# A nanobody against FlhD, substitution by substitution

We start with a nanobody modelled against a mostly helical face of FlhD, a flagellar transcriptional regulator from Burkholderia mallei.

Target: MSATSEMLAEINEVNLSYLLLAQRLLREDKAMGMFRMGISEELADVLVNLTLAQTVKLAASNQMLCRFRFDDHALLSSLADKGRSSAVSHAHSAILMAGQPVESLR

Starting binder: ELQLVESGGGLVQAGGSLTVSCAASGFDFRYYLMHWSRQAPGKERELVATISAGGLTLYADTVKGRFTISRDNAKNTLYLQMNSLKPEDTAMYYCARESPGLGEPTYWGQGTQVTVSG

Predicted structure:
């Protein structure tokens, strides 16, 4: 019972922090904010225009608002491989990040 | 049974200070996002301050720098410290708890009246 409530509270906390950071980044530099958040211009416009009440209500979701950006297992395995060349791993990371579509963050 | 009971409202001079509080019961206060909203006569209810379970705070631009929201989880109590009060701050002030999940209701207290005379 309290463990479930604690977990939901932790989800709400991350959601609120995420929304506040997103709004700050997008207001300071929309193009860079979109790049750092991995989001479309349409979503960016929605997020930056949320009222305080809307932000609070959305943060109270029982699901994470953000998604894991890297869904390629090869990238994650490469990062965990202690015996491989870091140069190869860095090239892999750059290629995968450059190719990841913005909509995959839905 | 979930209850939110506000207190500490009253009449205060412009430029003065007042603290309102909200006693919460019937749920585990530690895990909920809480807020203060206000409603002046003839106006819509307006969220003025919120505080998360972890202590993150947000304020409406109209009160930023003058109002401070806080919580005491040991006493199940939410506070709003209001400084530099203006006649425009006159309203019924409501304590509220957000429910996890989109579309879930907000639970409101009965409110406490704050009146600022100019």
């Amino acid at each position: 019972m309290s463990a479930t409530s604690e977990m939901l509270a932790e989800i709400n906390e991350v959601n609120l922090s995420y929304l506040l950071l997103a709004q700050r980044l997008l207001r300071e530099d929309k193009a860079m904010g979109m790049f750092r958040m991995g989001i479309s211009e349409e979503l960016a416009d929605v997020l930056v225009n949320l009222t305080l009440a809307q932000t609070v209500k959305l943060a109270a979701s029982n699901q994470m608002l953000c998604r894991f950006r890297f869904d390629d297992h090869a990238l994650l395995s490469s990062l965990a491989d202690k015996g491989r060349s870091s140069a190869v791993s860095h090239a892999h990371s750059a290629i995968l990040m450059a190719g990841q579509p913005v909509e995959s963050l839905r | 049974e979930l209850q939110l009971v506000e207190s500490g409202g009253g009449l205060v001079q412009a430029g003065g200070s007042l603290t309102v509080s909200c006693a919460a019961s019937g749920f585990d206060f530690r895990y909920y996002l809480m807020h203060w909203s206000r409603q002046a006569p003839g106006k819509e209810r307006e969220l003025v301050a919120t505080i998360s379970a972890g202590g993150l705070t947000l304020y409406a631009d109209t009160v930023k720098g003058r109002f401070t929201i806080s919580r005491d989880n040991a006493k199940n109590t939410l506070y709003l410290q209001m400084n530099s009060l203006k006649p425009e701050d006159t309203a019924m002030y409501y304590c509220a708890r957000e429910s996890p999940g989109l579309g879930e209701p907000t639970y409101w207290g009965q409110g406490t009246q704050v009146t600022v005379s100019g």

Numbering runs sequentially along each chain. The binder's CDR1 rests on the target's first helix, CDR2 hydrogen-bonds to target Glu13 and covers Leu16 and Leu20, and CDR3 follows the target from Val56 to Ala60. Every structure and outcome here is computed, with no experimental confirmation. Each step modifies the best design so far, the incumbent.

## S52R and E98W

The binder with S52R and E98W is predicted to bind far less avidly than the incumbent. Binder Ser52 hydrogen-bonds to target Glu13, and binder Glu98 forms a salt bridge with target Lys57. Bulkier replacements may crowd these sites, but the variant cannot be placed reliably.

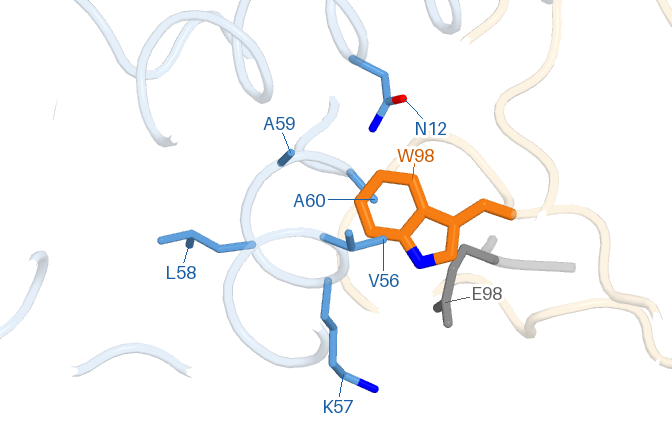
E98W near target Val56, Lys57 and Ala60, with the old side chain gray, the new one orange and target residues blue. These views use one predicted model apiece and draw its polar contacts as dashes; a bond that most other predictions lack is treated as absent in the text.

## E98Q

Judged against the incumbent, E98Q confers essentially no change in predicted binding and is not kept. The neutral amide in CDR3 leaves target Val56 and Lys57 for Ala60, suggesting that the salt bridge is dispensable.

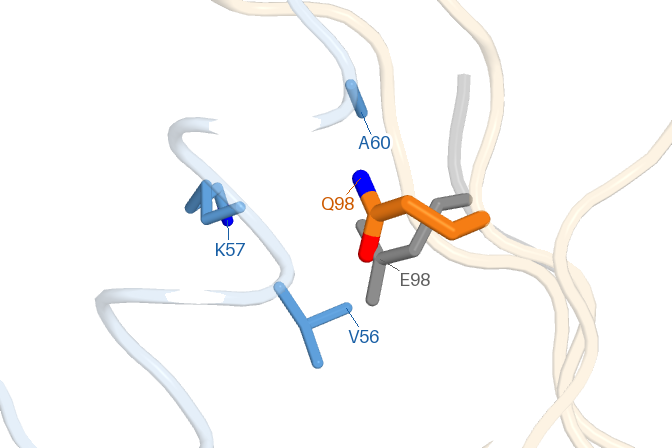
E98Q beside target Val56, Lys57 and Ala60.

## S52T

The interaction made by the S52T variant is expected to keep roughly the incumbent's strength. Threonine preserves this CDR2 position's hydroxyl and its hydrogen bond to target Glu13. The added methyl brings no evident benefit, and serine stays.

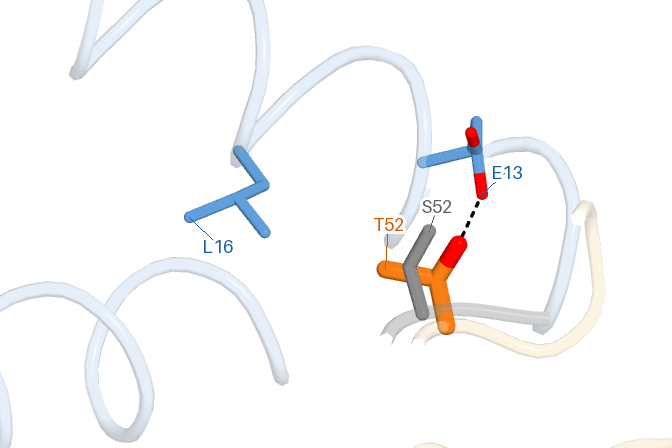
S52T beside target Glu13 and Leu16.

## S52R, A53N and T106E

The complex bearing S52R, A53N and T106E is predicted to be far looser than the incumbent's. The original CDR2 residues sit by target Glu13, while Thr106 in CDR3 hydrogen-bonds to target Lys57. Again no reliable placement emerges. The recurring S52R is a suspect, though we have not seen it alone.

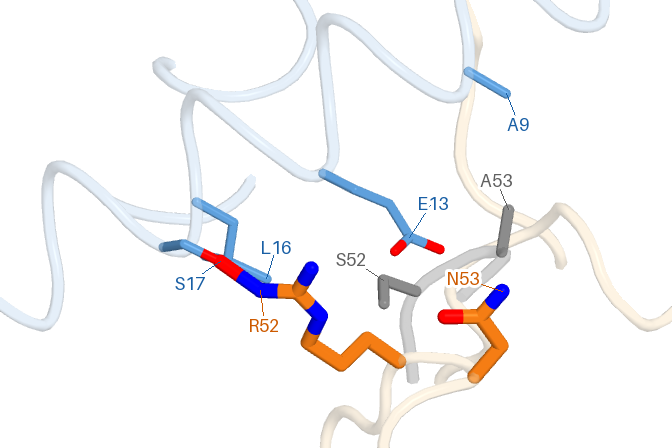
S52R and A53N near target Ala9, Glu13 and Leu16.

## L33F, L56I and P100V

Together, L33F, L56I and P100V yield a binder predicted to grip far more firmly than the incumbent. In CDR1, Leu33 only grazes the target, whereas Phe33 reaches target Asn12, Leu16, Ala59 and Ala60. In CDR2, Ile56 keeps leucine's contact with target Leu16 but leaves Glu13 and Ser17. In CDR3, Val100 keeps target Leu8 and adds Asn62.

The aromatic ring plausibly fills an underused space, but the credit belongs to the group. We carry all three forward.

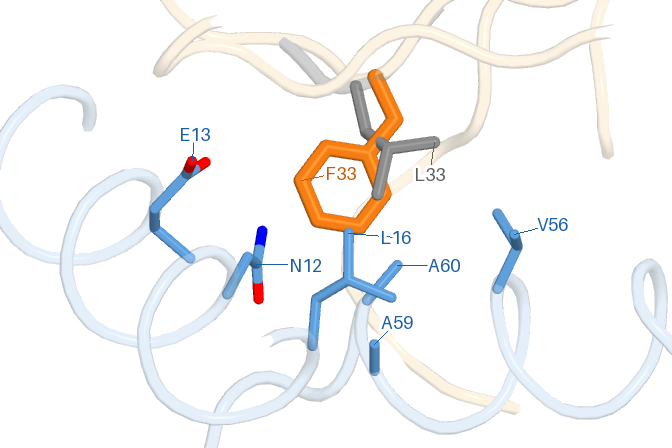
L33F among target Asn12, Leu16, Ala59 and Ala60.

## V100Y, G101I and L102Y

With V100Y, G101I and L102Y, the binder is expected to bind less avidly than the incumbent. Within CDR3, Tyr100 gains hydrogen bonds to target Ser5 and Asn62, but Ile101 loses glycine's backbone bond to target Ala60, and Tyr102 leaves target Leu58. Perhaps the loop needs glycine's flexibility to lie close.

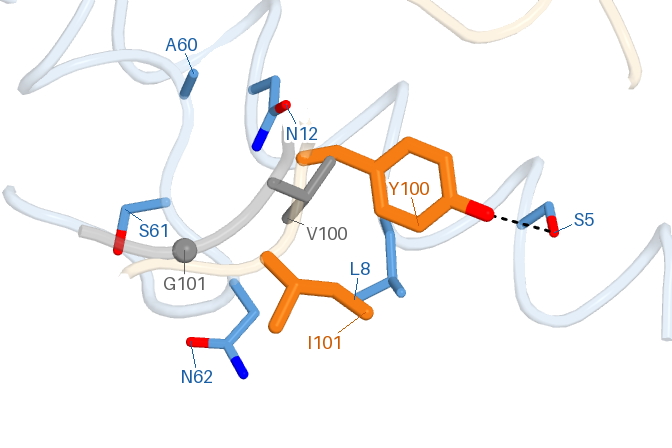
V100Y and G101I near target Ser5, Ala60 and Asn62.

## E104A and T106N

Against the incumbent, E104A and T106N confer slightly improved predicted binding, and both are kept. These CDR3 positions face target Lys57. Binder Ala104 retains a backbone hydrogen bond that needs no glutamate, while binder Asn106 makes a hydrogen bond where the incumbent's threonine only brushes the lysine.

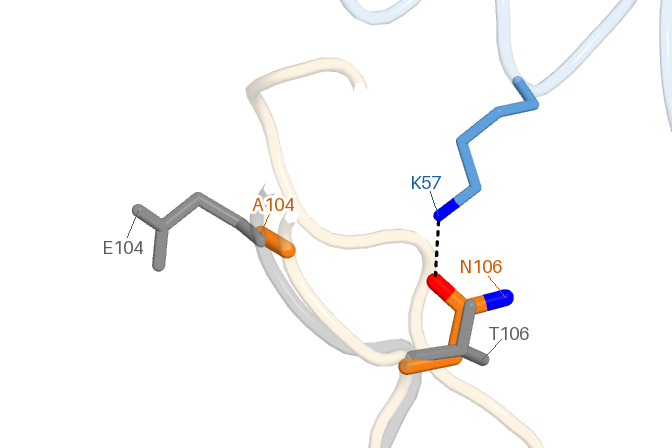
E104A and T106N around target Lys57.

## Y31I, A53Y and G101L

The modelled interaction of the Y31I, A53Y and G101L variant loses strength against the incumbent. Tyr53 in CDR2 adds hydrogen bonds to target Glu6 and Glu13. However, Tyr31 in CDR1 spans target Ser5, Glu6 and Ala9, and isoleucine reaches only Ser5. Replacing binder Gly101 again removes the bond to target Ala60. The losses seem to outweigh the gains.

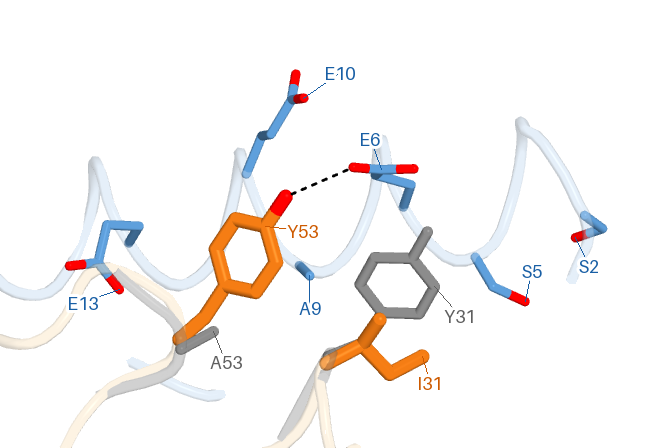
A53Y and Y31I along target Ser5, Glu6, Ala9 and Glu13.

## G54Y, Y59L and N106D

With G54Y, Y59L and N106D, the complex is predicted to be far looser than the incumbent's. In CDR2, Tyr54 gains a hydrogen bond to target Glu10, and position 59 remains peripheral. Binder Asp106 loses hold of target Lys57 despite its complementary charge. The whole binder shifts, possibly to accommodate the new ring, and its Tyr31 leaves target Ser5, Glu6 and Ala9.

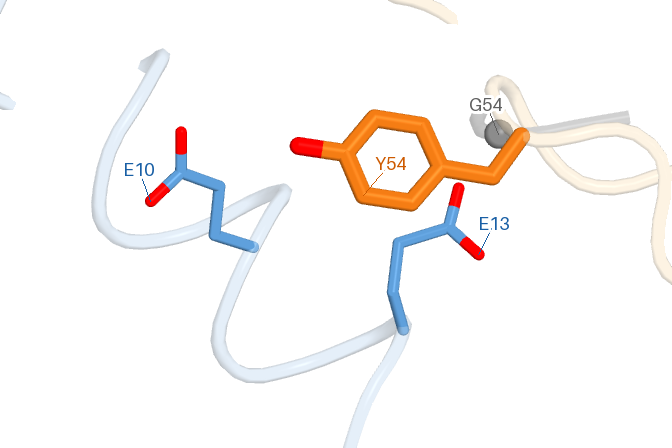
G54Y beside target Glu10 and Glu13.

## G54N, I56M and G101D

G54N, I56M and G101D yield a binder expected to grip less firmly than the incumbent. Binder Asn54 adds a side-chain hydrogen bond to target Glu13, and binder Met56 still touches target Leu16. Binder Asp101, though, lacks the backbone bond to target Ala60, which may be the costly change.

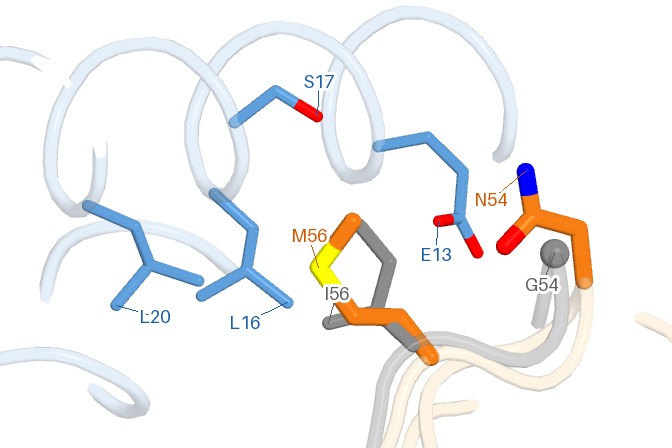
I56M and G54N near target Glu13 and Leu16.

## L58I, A104Y and N106Y

The binder with L58I, A104Y and N106Y is predicted to bind less avidly than the incumbent. Ile58 in CDR2 keeps target Leu20 and Leu52 and adds Leu16. Binder Tyr104 retains the backbone bond to target Lys57, but Tyr106 loses asparagine's hydrogen bond. Binder Phe33 and His35 also leave target Val56, so the larger CDR3 residues may disturb nearby packing.

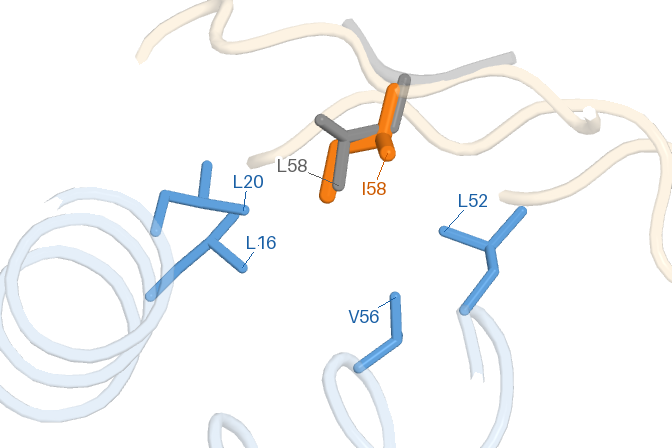
L58I against target Leu16, Leu20 and Leu52.

## E98Q in a different background

Judged against the present incumbent, E98Q confers slightly improved predicted binding, and we keep it. Glutamine again trades the salt bridge with target Lys57 for contact with Ala60. Binder Phe33 shifts toward target Glu13, and binder Asn106 loses its hydrogen bond. These contacts do not clearly explain why an earlier neutral substitution now helps.

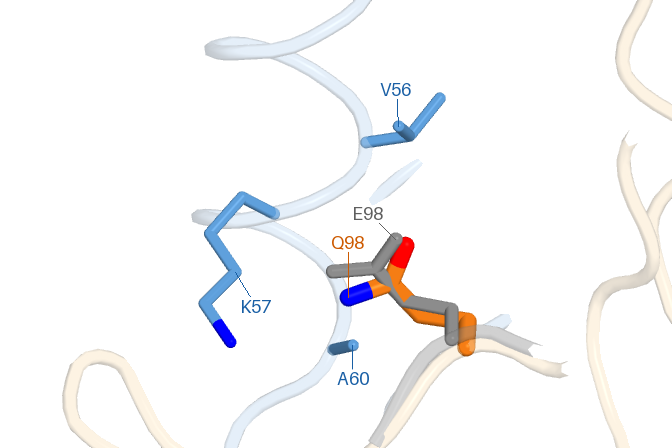
E98Q near target Val56, Lys57 and Ala60.

## S52E, I56M and N106D

The computed interaction of the S52E, I56M and N106D variant loses a great deal of strength against the incumbent. There is no trustworthy structure to inspect. Replacing binder Ser52 with an acid beside target Glu13 could cause repulsion, although the other substitutions may contribute.

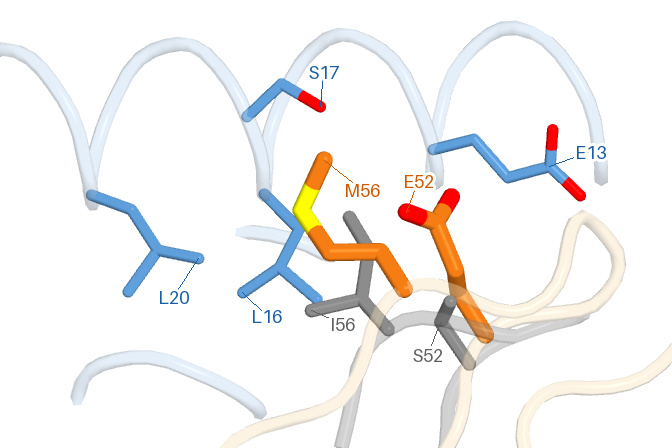
I56M and S52E near target Glu13, Leu16 and Ser17.

## Y31I, I56N and V100L

The complex bearing Y31I, I56N and V100L is predicted to be far looser than the incumbent's. Binder Ile31 loses target Glu6. Binder Asn56 gives up target Leu16, touching Leu20 and hydrogen-bonding to Glu13 and Ser17 instead. Binder Leu100 moves from the target's Ala60–Asn62 loop to its first helix, and binder Gly101 loses its bond to Ala60. The new polar contacts apparently cannot compensate.

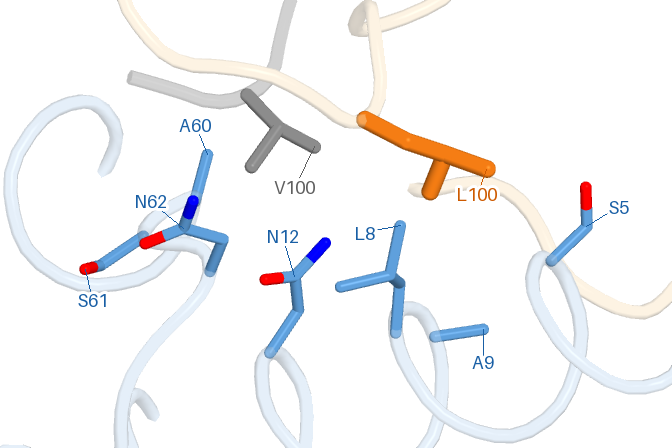
V100L among target Ser5, Ala9, Ala60 and Asn62.

## What FlhD asks of a binder

The best design carries L33F, L56I, E98Q, P100V, E104A and T106N. Its predicted binding is far better than the start's, with moderate confidence in the modelled interface.

Final binder: ELQLVESGGGLVQAGGSLTVSCAASGFDFRYYFMHWSRQAPGKERELVATISAGGITLYADTVKGRFTISRDNAKNTLYLQMNSLKPEDTAMYYCARQSVGLGAPNYWGQGTQVTVSG

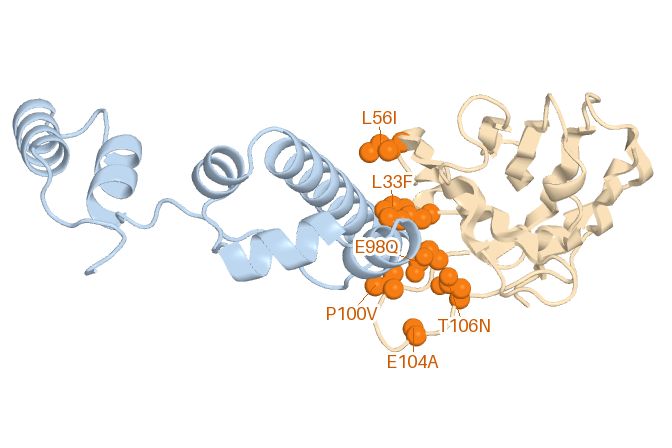
The final complex, with the target pale blue, the binder pale orange and side chains that differ from the start as orange spheres.

The predictions favor aromatic residues in CDR1: Tyr31 along the target's first helix and Phe33 against target Asn12, Glu13 and Leu16. They favor aliphatic side chains at binder positions 47, 56 and 58, covering target Leu16, Leu20 and Leu52. Around target Glu13, they favor compact hydrogen-bonding partners, with serine or threonine at binder position 52 and glycine at 54.

In CDR3, the preference is for Val100 against the target's loop, Gly101 and Ala104 bonding through their backbones, and, marginally, neutral Gln98. What to avoid is less certain, because it comes from grouped substitutions: charge at binder position 52, isoleucine at 31, asparagine at 56, added bulk in CDR3 and replacement of Gly101. Extra hydrogen bonds do not appear to pay when existing packing and backbone contacts are lost along the way.